# Changes to a minibinder against an ascorbate-specific PTS EIIA component

Target, the ascorbate-specific PTS system EIIA component from Bacillales: MLRELLTRDRIQVIEEVPTWEDAIRLAAQPLLDDGSIQDSYIQAMIHNVKELGPYVVIAPDIAIPHSRPENGVNRVGMSFLKCHKPVSFSEKAEHRVRLLFVLAATDNDSHLGALSQLTEVLSDPNSLQILLTTDSIEEILQLIQV

Starting binder, 76 residues: SKKNLEKEAIKIFFRVIRYADEDDEESYQKLKEIYEEAKKLYKIDPNDETLKNAIEWIEKLFARRERRLRERRERQ

A model of the two together, with the target as the first chain:
Amino acid sequence: MLRELLTRDRIQVIEEVPTWEDAIRLAAQPLLDDGSIQDSYIQAMIHNVKELGPYVVIAPDIAIPHSRPENGVNRVGMSFLKCHKPVSFSEKAEHRVRLLFVLAATDNDSHLGALSQLTEVLSDPNSLQILLTTDSIEEILQLIQV
Amino acid sequence: SKKNLEKEAIKIFFRVIRYADEDDEESYQKLKEIYEEAKKLYKIDPNDETLKNAIEWIEKLFARRERRLRERRERQ
């Protein structure tokens, strides 16, 4: 479930980061620190954006950085970085991002319930507005305690 | 409803993630199925950014596959 993957120590709220590469590195850092992913996974996510463009941007403000589990996922995890100032993933305005959800999935589909719950949060305008405006990790935790 | 359509759009995006980095024929067929489903949903709400982004990403994956196949044939 989402609350089991996206724990307090995997949620960060910051003012800004200089580049989208730095945003991915910072967003993924809690998963690297606890051994859920290897550095090679972070490098793979950055490489994919360089190769394909900013495919990780699913909608204005929202990115889901991810790669293949073979590139360095040891166990399923998710992390969340909220930047008050948007990070540009390209020159296009629709590629400015404040919400980054790093997804580390394994091949066993154990993460599907968490993705379903994240979908409910991101598709609800009230929930999304809270995520976009809040300074509070506690408010974020309450939102994902579904 | 529009909220339900946005849920389906996000699900489309997550399904693309599952097959995006595979070069095999089965993954390609899955991406084609997702692509057609995404286009049907996009006709219902042609302002949906999530569907637009998923469709564009799939098209980039198809273009990359076609380039890789052409390069392999030219080496043979």
């Amino acid at each position: 479930m989402l609350r089991e993957l996206l724990t307090r120590d995997r949620i960060q709220v910051i003012e800004e980061v200089p580049t989208w590469e730095d945003a991915i590195r910072l967003a993924a850092q809690p998963l690297l620190d606890d051994g859920s992913i290897q550095d090679s996974y972070i490098q793979a996510m950055i490489h994919n954006v360089k190769e394909l463009g900013p495919y990780v941007v699913i909608a204005p403000d929202i990115a889901i950085p991810h790669s293949r589990p073979e590139n360095g996922v040891n166990r399923v995890g998710m992390s969340f970085l909220k930047c008050h100032k948007p990070v540009s993933f390209s020159e296009k305005a629709e590629h400015r991002v404040r919400l980054l959800f790093v997804l580390a999935a394994t091949d066993n589909d154990s993460h599907l319930g968490a993705l379903s719950q994240l979908t409910e949060v991101l598709s609800d305008p009230n929930s999304l507005q809270i995520l976009l405006t809040t300074d509070s990790i506690e408010e974020i935790l309450q939102l994902i305690q579904v | 409803s529009k909220k339900n359509l946005e849920k389906e759009a996000i699900k489309i995006f997550f399904r693309v993630i599952r097959y995006a980095d595979e070069d095999d024929e089965e993954s390609y067929q899955k991406l084609k199925e997702i692509y057609e489903e995404a286009k049907k949903l996009y006709k219902i709400d042609p302002n949906d950014e999530t569907l637009k982004n998923a469709i564009e990403w799939i098209e980039k994956l198809f273009a990359r596959r076609e380039r890789r196949l052409r390069e392999r044939r030219e080496r043979q």

The binder's helix 1 lies across nonpolar target residues, including Ile58, Ile64, Leu115 and Leu122, and reaches His66. Helix 3 follows the target's Tyr55–Pro60 loop and meets its Glu51 and Leu52. Structures and outcomes alike are computed, not measured, with each change judged from a model of the complex.

## 1. I17Q and R18L

Binder Ile17 packs on target His66 and Leu103, while binder Arg18 pairs with target Asp109. This mutant is predicted to be very harmful. Gln17 keeps only the histidine contact, and Leu18 finds no steady partner. The loss of nonpolar packing, the salt bridge or both may be responsible.

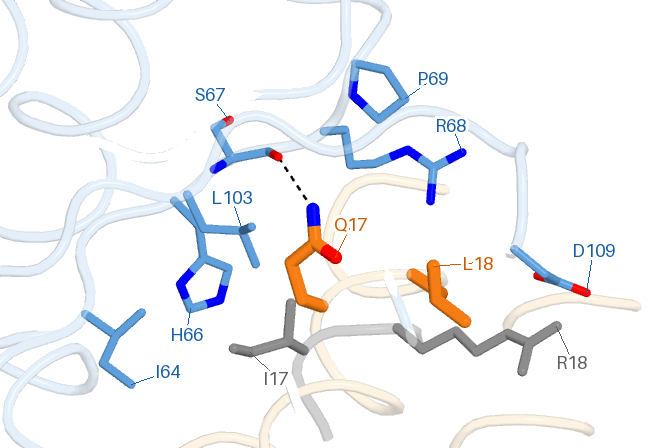
I17Q and R18L near target His66, Leu103 and Asp109, with old side chains gray, new ones orange and target residues blue. Dashes in these pictures mark polar contacts in a single prediction; the text counts only contacts that most of the models share.

## 2. K52R and K60Q

In helix 3, Lys52 grazes target Glu94, and Lys60 rests on target Leu52, hydrogen bonding to its backbone. The changes are predicted to be harmless, but are not kept. Arg52 has no lasting contact and Gln60 only brushes the leucine, suggesting that the lysine's hydrogen bond is dispensable.

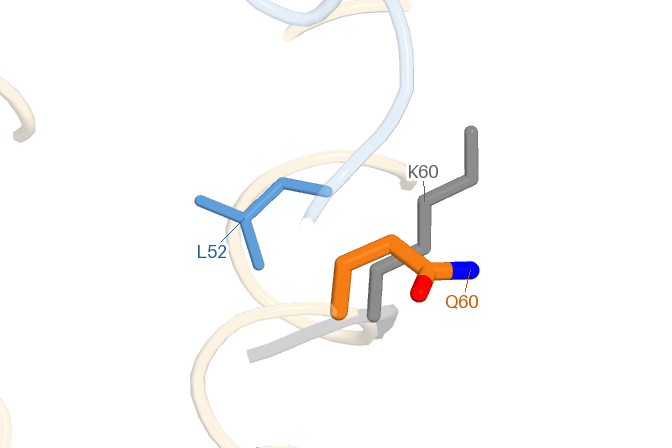
K60Q beside target Leu52.

## 3. I10Y and F14Q

Both changes fall in helix 1, where Ile10 sits against target Thr119, Leu122 and Ser123, and Phe14 against target Ile64 and Leu115. Severe harm is predicted. Tyr10 additionally reaches target Ile58 and Ala59, while Gln14 leaves Ile64 and hydrogen bonds to Thr119. An amide probably suits this nonpolar patch poorly, and the tyrosine may be too bulky.

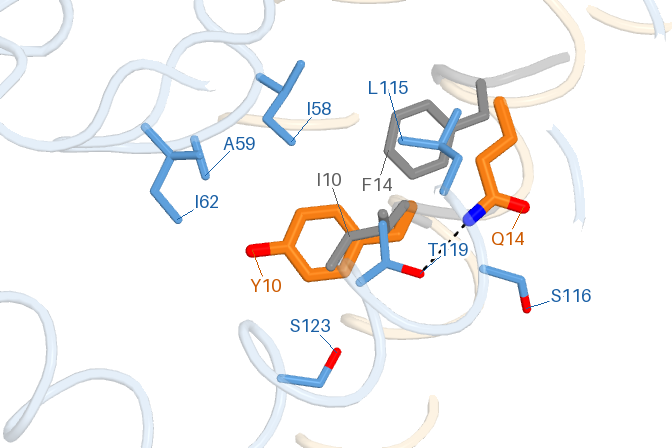
I10Y and F14Q among target Ile58, Ala59, Leu115, Thr119 and Ser123.

## 4. D21A, W57F and K60F

Binder Asp21, in a loop, touches target Arg68. In helix 3, Trp57 packs on target Tyr55 and His66, and Lys60 on target Leu52. Together the changes are predicted to be harmful. The binder shifts, bringing Ala21 to target Pro69 and Asp107 and both phenylalanines against Leu52. The added nonpolar contact may not repay the polar interactions lost.

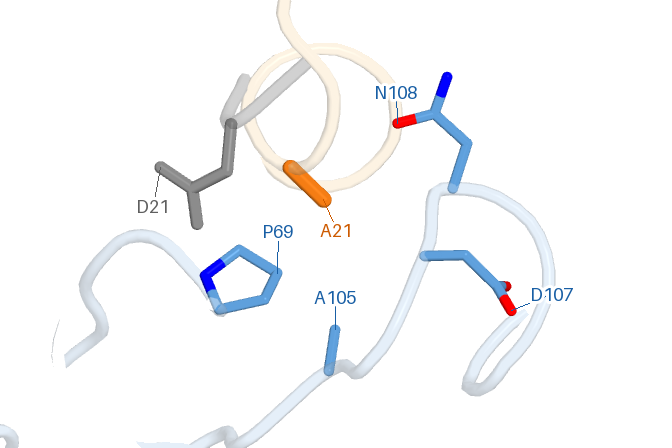
D21A near target Pro69 and Asp107, with the old binder laid onto the new pose.

## 5. T50Y and W57F

Binder Thr50 hydrogen bonds to the backbone of target Ile58, and binder Trp57 lies on target Tyr55 and His66. The mutant is predicted to be harmful. Tyr50 spreads over target Val57–Pro60 and bonds to the backbone of Glu94, but Phe57 trades His66 for Leu52. The shared W57F may explain this result and the previous one, although it is never tested alone.

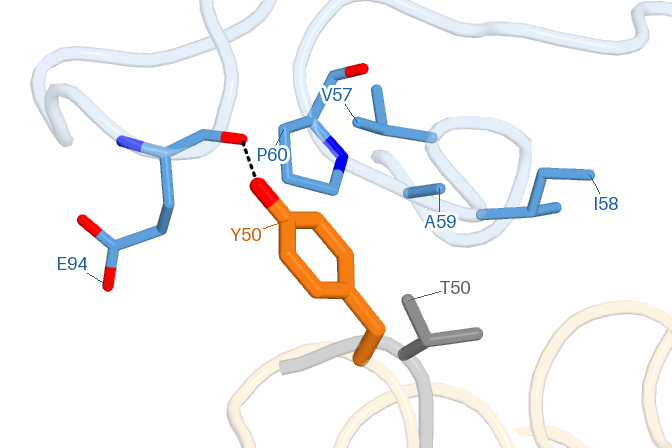
T50Y near target Val57–Pro60 and Glu94, with the old binder laid onto the new pose.

## 6. F14E and W57V

These changes take binder Phe14 from target Ile64 and Leu115, and binder Trp57 from target Tyr55 and His66. They are predicted to be highly harmful, and the binder has no reliable placement. Putting a charge on a nonpolar patch while stripping a large ring from the other helix plausibly undermines both sides of the interface.

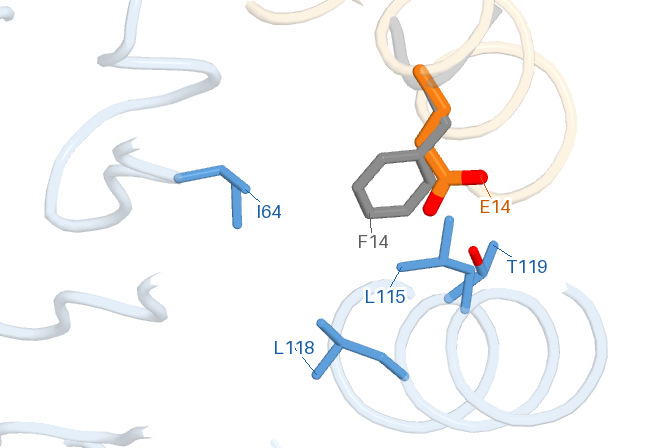
F14E near target Ile64, Leu115, Leu118 and Thr119, with the mutant laid onto the earlier design's pose.

## 7. E6A, K11R and D21E

Binder Glu6 touches target Ser123, binder Lys11 skims target Thr119, and binder Asp21 meets target Arg68. The combination is predicted to be harmless and is not retained. Ala6 loses its contact, Arg11 pairs with target Glu120, and Glu21 hydrogen bonds to target Asn48 and Arg68. These gains may be offset as binder Lys3 loses its salt bridge to target Asp124.

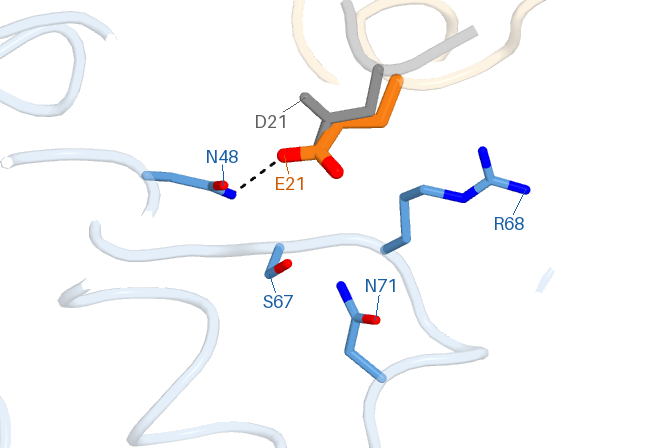
D21E beside target Asn48 and Arg68.

## 8. D21E and R64V

Binder Asp21 lies against target Arg68, while Arg64 in helix 3 pairs with target Glu51 and packs on Leu52. The predicted effect is harmful. Glu21 again bonds to the target's Arg68, but Val64 makes no steady contact. Since D21E was tolerated in mutant 7, the lost salt bridge and packing at position 64 are the likelier cause.

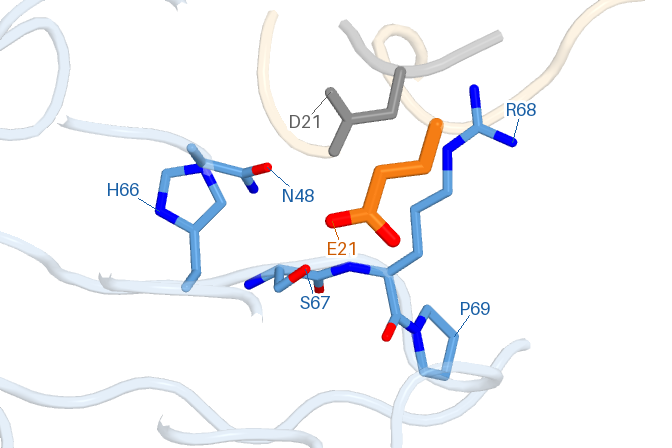
D21E near target Asn48, His66 and Arg68.

## 9. E6N and I17T

In helix 1, Glu6 contacts target Ser123, and Ile17 contacts target His66 and Leu103. This pair is predicted to be harmful. Asn6 has no stable partner, and Thr17 hydrogen bonds to His66 but leaves Leu103. Losing the position 6 contact was tolerated in mutant 7, which points toward reduced nonpolar packing at 17.

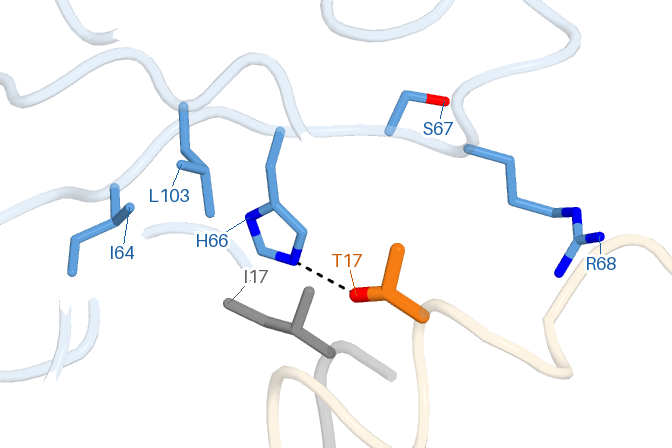
I17T near target Ile64, His66 and Leu103.

## 10. E6R and W57Y

Binder Glu6 rests on target Ser123, and binder Trp57 on target Tyr55 and His66. The mutant is predicted to be helpful and becomes the best design so far. Tyr57 preserves the ring packing and adds a hydrogen bond to His66, which phenylalanine cannot supply. Binder Phe14 and Ile17 also gain contact with target Leu118 and Ile64, respectively. Arg6 has no steady partner, making the tyrosine the more likely contributor, though positive charge near target Glu120 and Asp124 could help.

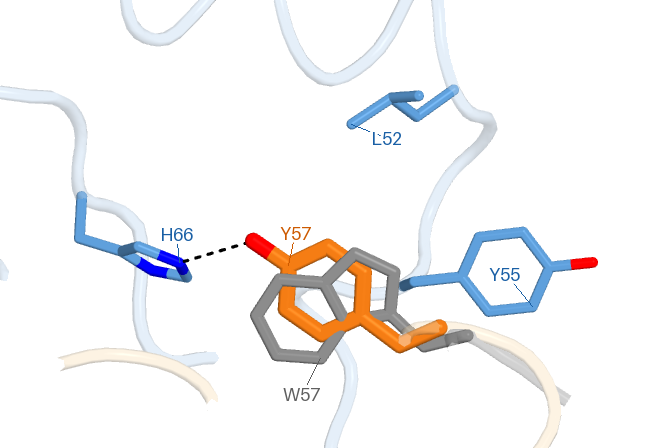
W57Y beside target Leu52, Tyr55 and His66.

## 11. E22D and R64K

In the best design so far, loop residue Glu22 sits near the like-charged target Glu70, and binder Arg64 engages target Glu51 and Leu52. Swapping both is predicted to be harmless, and neither change is adopted. Asp22 makes no steady contact, while Lys64 retains the salt bridge to Glu51. Either long, basic side chain appears to serve here.

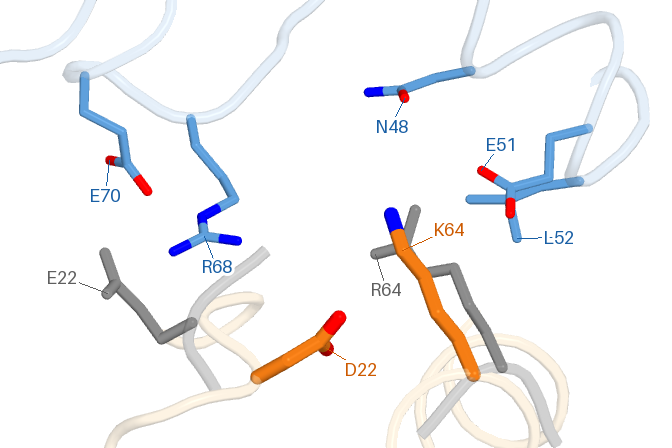
R64K and E22D near target Glu51, Leu52, Arg68 and Glu70.

## 12. I17S and R64L

Binder Ile17 now packs on target Ile64 and His66, and binder Arg64 pairs with target Glu51 beside Leu52. The changes are predicted to be strongly harmful. Ser17 hydrogen bonds to His66 but gives up Ile64, and Leu64 only grazes its neighbours. As in earlier mutants, a polar residue at 17 and an uncharged one at 64 seem to be poor matches.

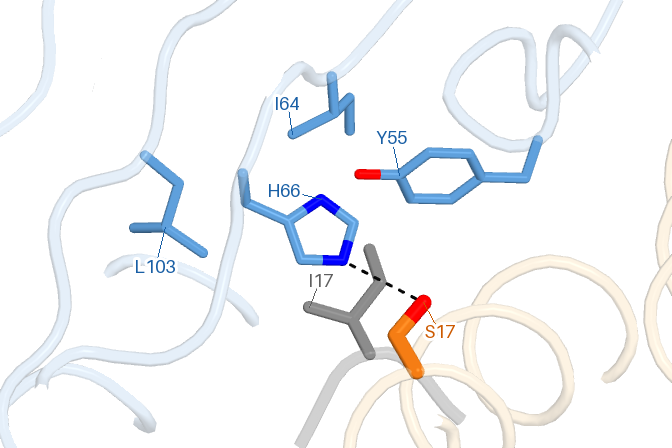
I17S near target Ile64, His66 and Leu103.

## 13. K3R, A20T and K60A

Binder Lys3 and Ala20 lightly touch target Asp124 and His66, respectively, and binder Lys60 now packs on target Tyr55. A helpful effect is predicted, and all three changes join the best design so far. Arg3 pairs with target Glu120 and packs on Ser123 and Asp124. Thr20 remains marginal, while Ala60 fits against target Leu52 and Tyr55. Better charge pairing and a compact residue at 60 could both contribute.

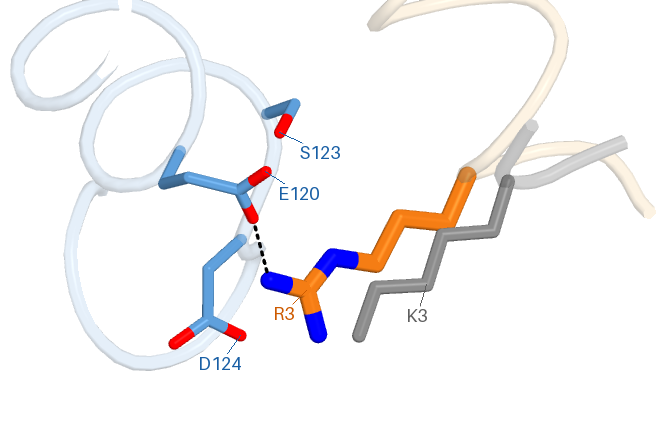
K3R beside target Glu120, Ser123 and Asp124.

## 14. K7R and T50I

Binder Lys7 packs on target Thr119 and pairs with Glu120. Binder Thr50 lies on target Ile58 and bonds to its backbone. These changes are predicted to be helpful and are carried into the best design so far. Arg7 keeps the salt bridge, and Ile50 exchanges the hydrogen bond for packing that extends to target Ala59. Binder Ile10 also reaches Ile58, and binder Arg3 pairs with target Asp124. Fuller nonpolar cover of Ile58 may explain the gain, though neither change is isolated.

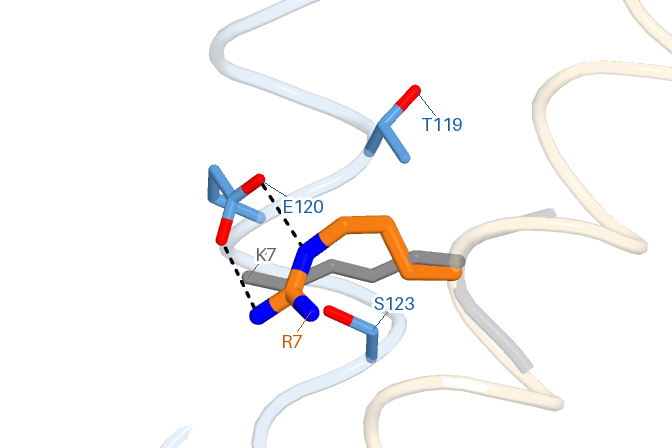
K7R beside target Thr119, Glu120 and Ser123.

## 15. S27N and I44K

Ser27 and Ile44 belong to the binder's helix 2, and neither steadily contacts the target. Replacing them is predicted to be harmless, and the best design so far stands. Asn27 and Lys44 likewise find no partner, which probably explains the indifference.

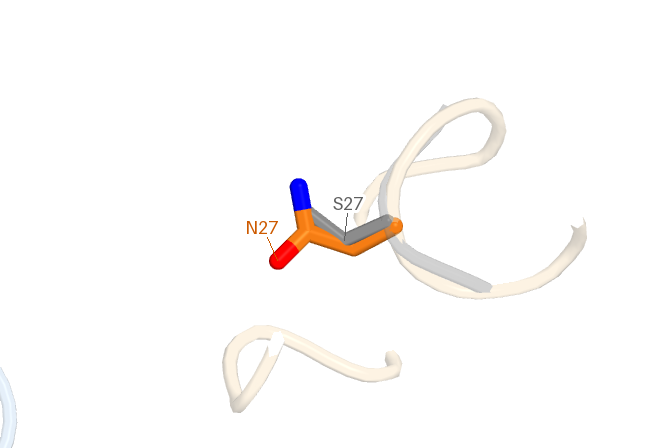
S27N, with no target residue close enough to be drawn.

## 16. R6S, R7K and F13Y

Binder Arg6 now touches target Ser123 and bonds to the backbone of Leu122. Binder Arg7 pairs with target Glu120, and binder Phe13 packs on target Val57 and Ile58. The mutant is predicted to be harmless and is set aside. Ser6 loses contact, Lys7 maintains the salt bridge, and Tyr13 packs on target Ile58 and Ile64 while bonding to the backbone of Tyr55 and Val56. Binder Arg3 moves from target Glu120 to Pro60, so gains and losses may cancel.

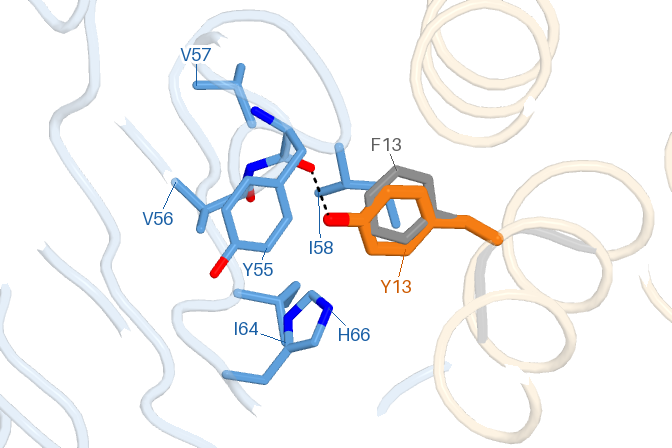
F13Y near target Tyr55, Val56, Ile58 and Ile64.

## 17. I10F and R68E

Binder Ile10 nestles among target Ile58, Thr119, Leu122 and Ser123, while the binder's Arg68, in helix 3, brushes target Glu51. This mutant is predicted to be very harmful. Phe10 loses Ser123, binder Phe14 loses target Leu118, and Glu68 brings a negative charge close to Glu51. The ring may crowd helix 1, as Tyr10 may have, but charge repulsion is also plausible.

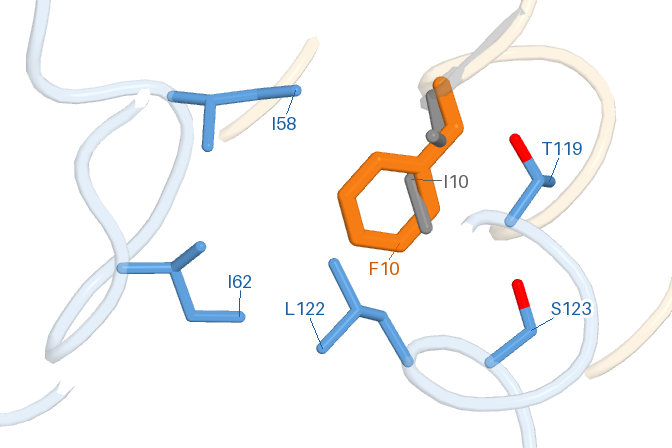
I10F among target Ile58, Thr119, Leu122 and Ser123.

## 18. Y57G and A60E

Binder Tyr57 packs on target Tyr55 and His66 and hydrogen bonds to the latter, and binder Ala60 touches target Leu52. The predicted effect is severely harmful. Gly57 scarcely reaches Tyr55, Glu60 stays on Leu52, and binder Ile10 and Ile50 both leave target Ile58. Removing the ring probably costs much of the packing, and glycine may also loosen the helix.

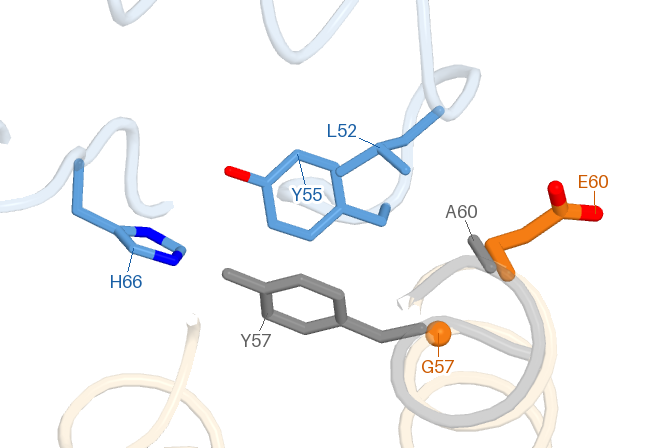
Y57G and A60E near target Leu52, Tyr55 and His66.

## 19. F14L and A60E

Binder Phe14 covers target Ile64, Leu115, Leu118 and Thr119, and binder Ala60 sits on target Leu52. The pair is predicted to be harmful. Leu14 makes only glancing contacts, suggesting that it is too small for this patch. Glu60 packs on target Leu52 and Tyr55, but binder Ile10 and Ile50 again leave target Ile58, so the shared A60E may also play a part.

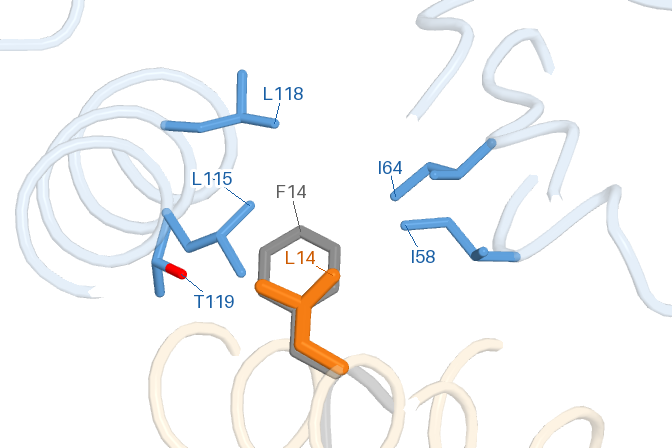
F14L near target Ile64, Leu115, Leu118 and Thr119.

## The best design and what the target favors

Mutant 14 is the best design overall. It carries K3R, E6R, K7R, A20T, T50I, W57Y and K60A, and is predicted to be far better than the start, with a confidently modelled interface.

Final sequence: SKRNLRREAIKIFFRVIRYTDEDDEESYQKLKEIYEEAKKLYKIDPNDEILKNAIEYIEALFARRERRLRERRERQ

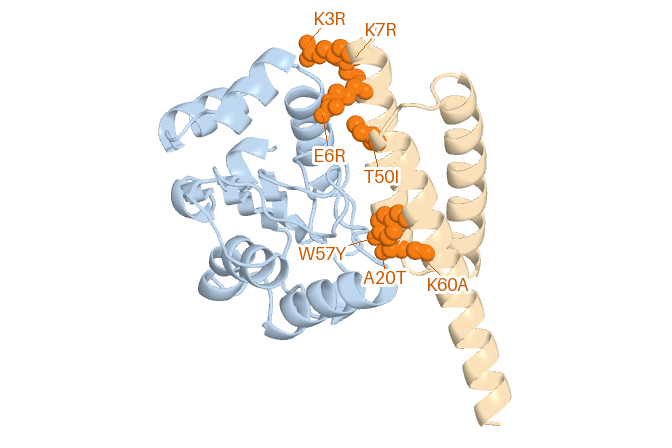
The final complex, with the target pale blue, the binder pale orange and side chains that differ from the start as orange spheres.

Because every mutant combines changes, preferences at single positions remain inferences. The predictions favor a nonpolar face on binder helix 1, with isoleucine at 10 and 17, an aromatic ring at 13 and phenylalanine at 14, covering the target surface around Ile58, Ile64, Leu115 and Leu122. In helix 3 they favor isoleucine at 50 against target Ile58, tyrosine at 57 to pack on target Tyr55 and bond to His66, and a compact alanine at 60. Binder Asn53, never varied, bonds to the target loop's backbone.

Around this core, the modelled target suits basic binder residues: positions 3 and 7 pair with its Glu120, 18 with its Asp109, and arginine or lysine at 64 with its Glu51. The predictions disfavor mutants with rings at binder position 10, polar or smaller residues at 14 and 17, tyrosine at 50, phenylalanine or small residues at 57, uncharged residues at 64, or glutamate at 60 or 68.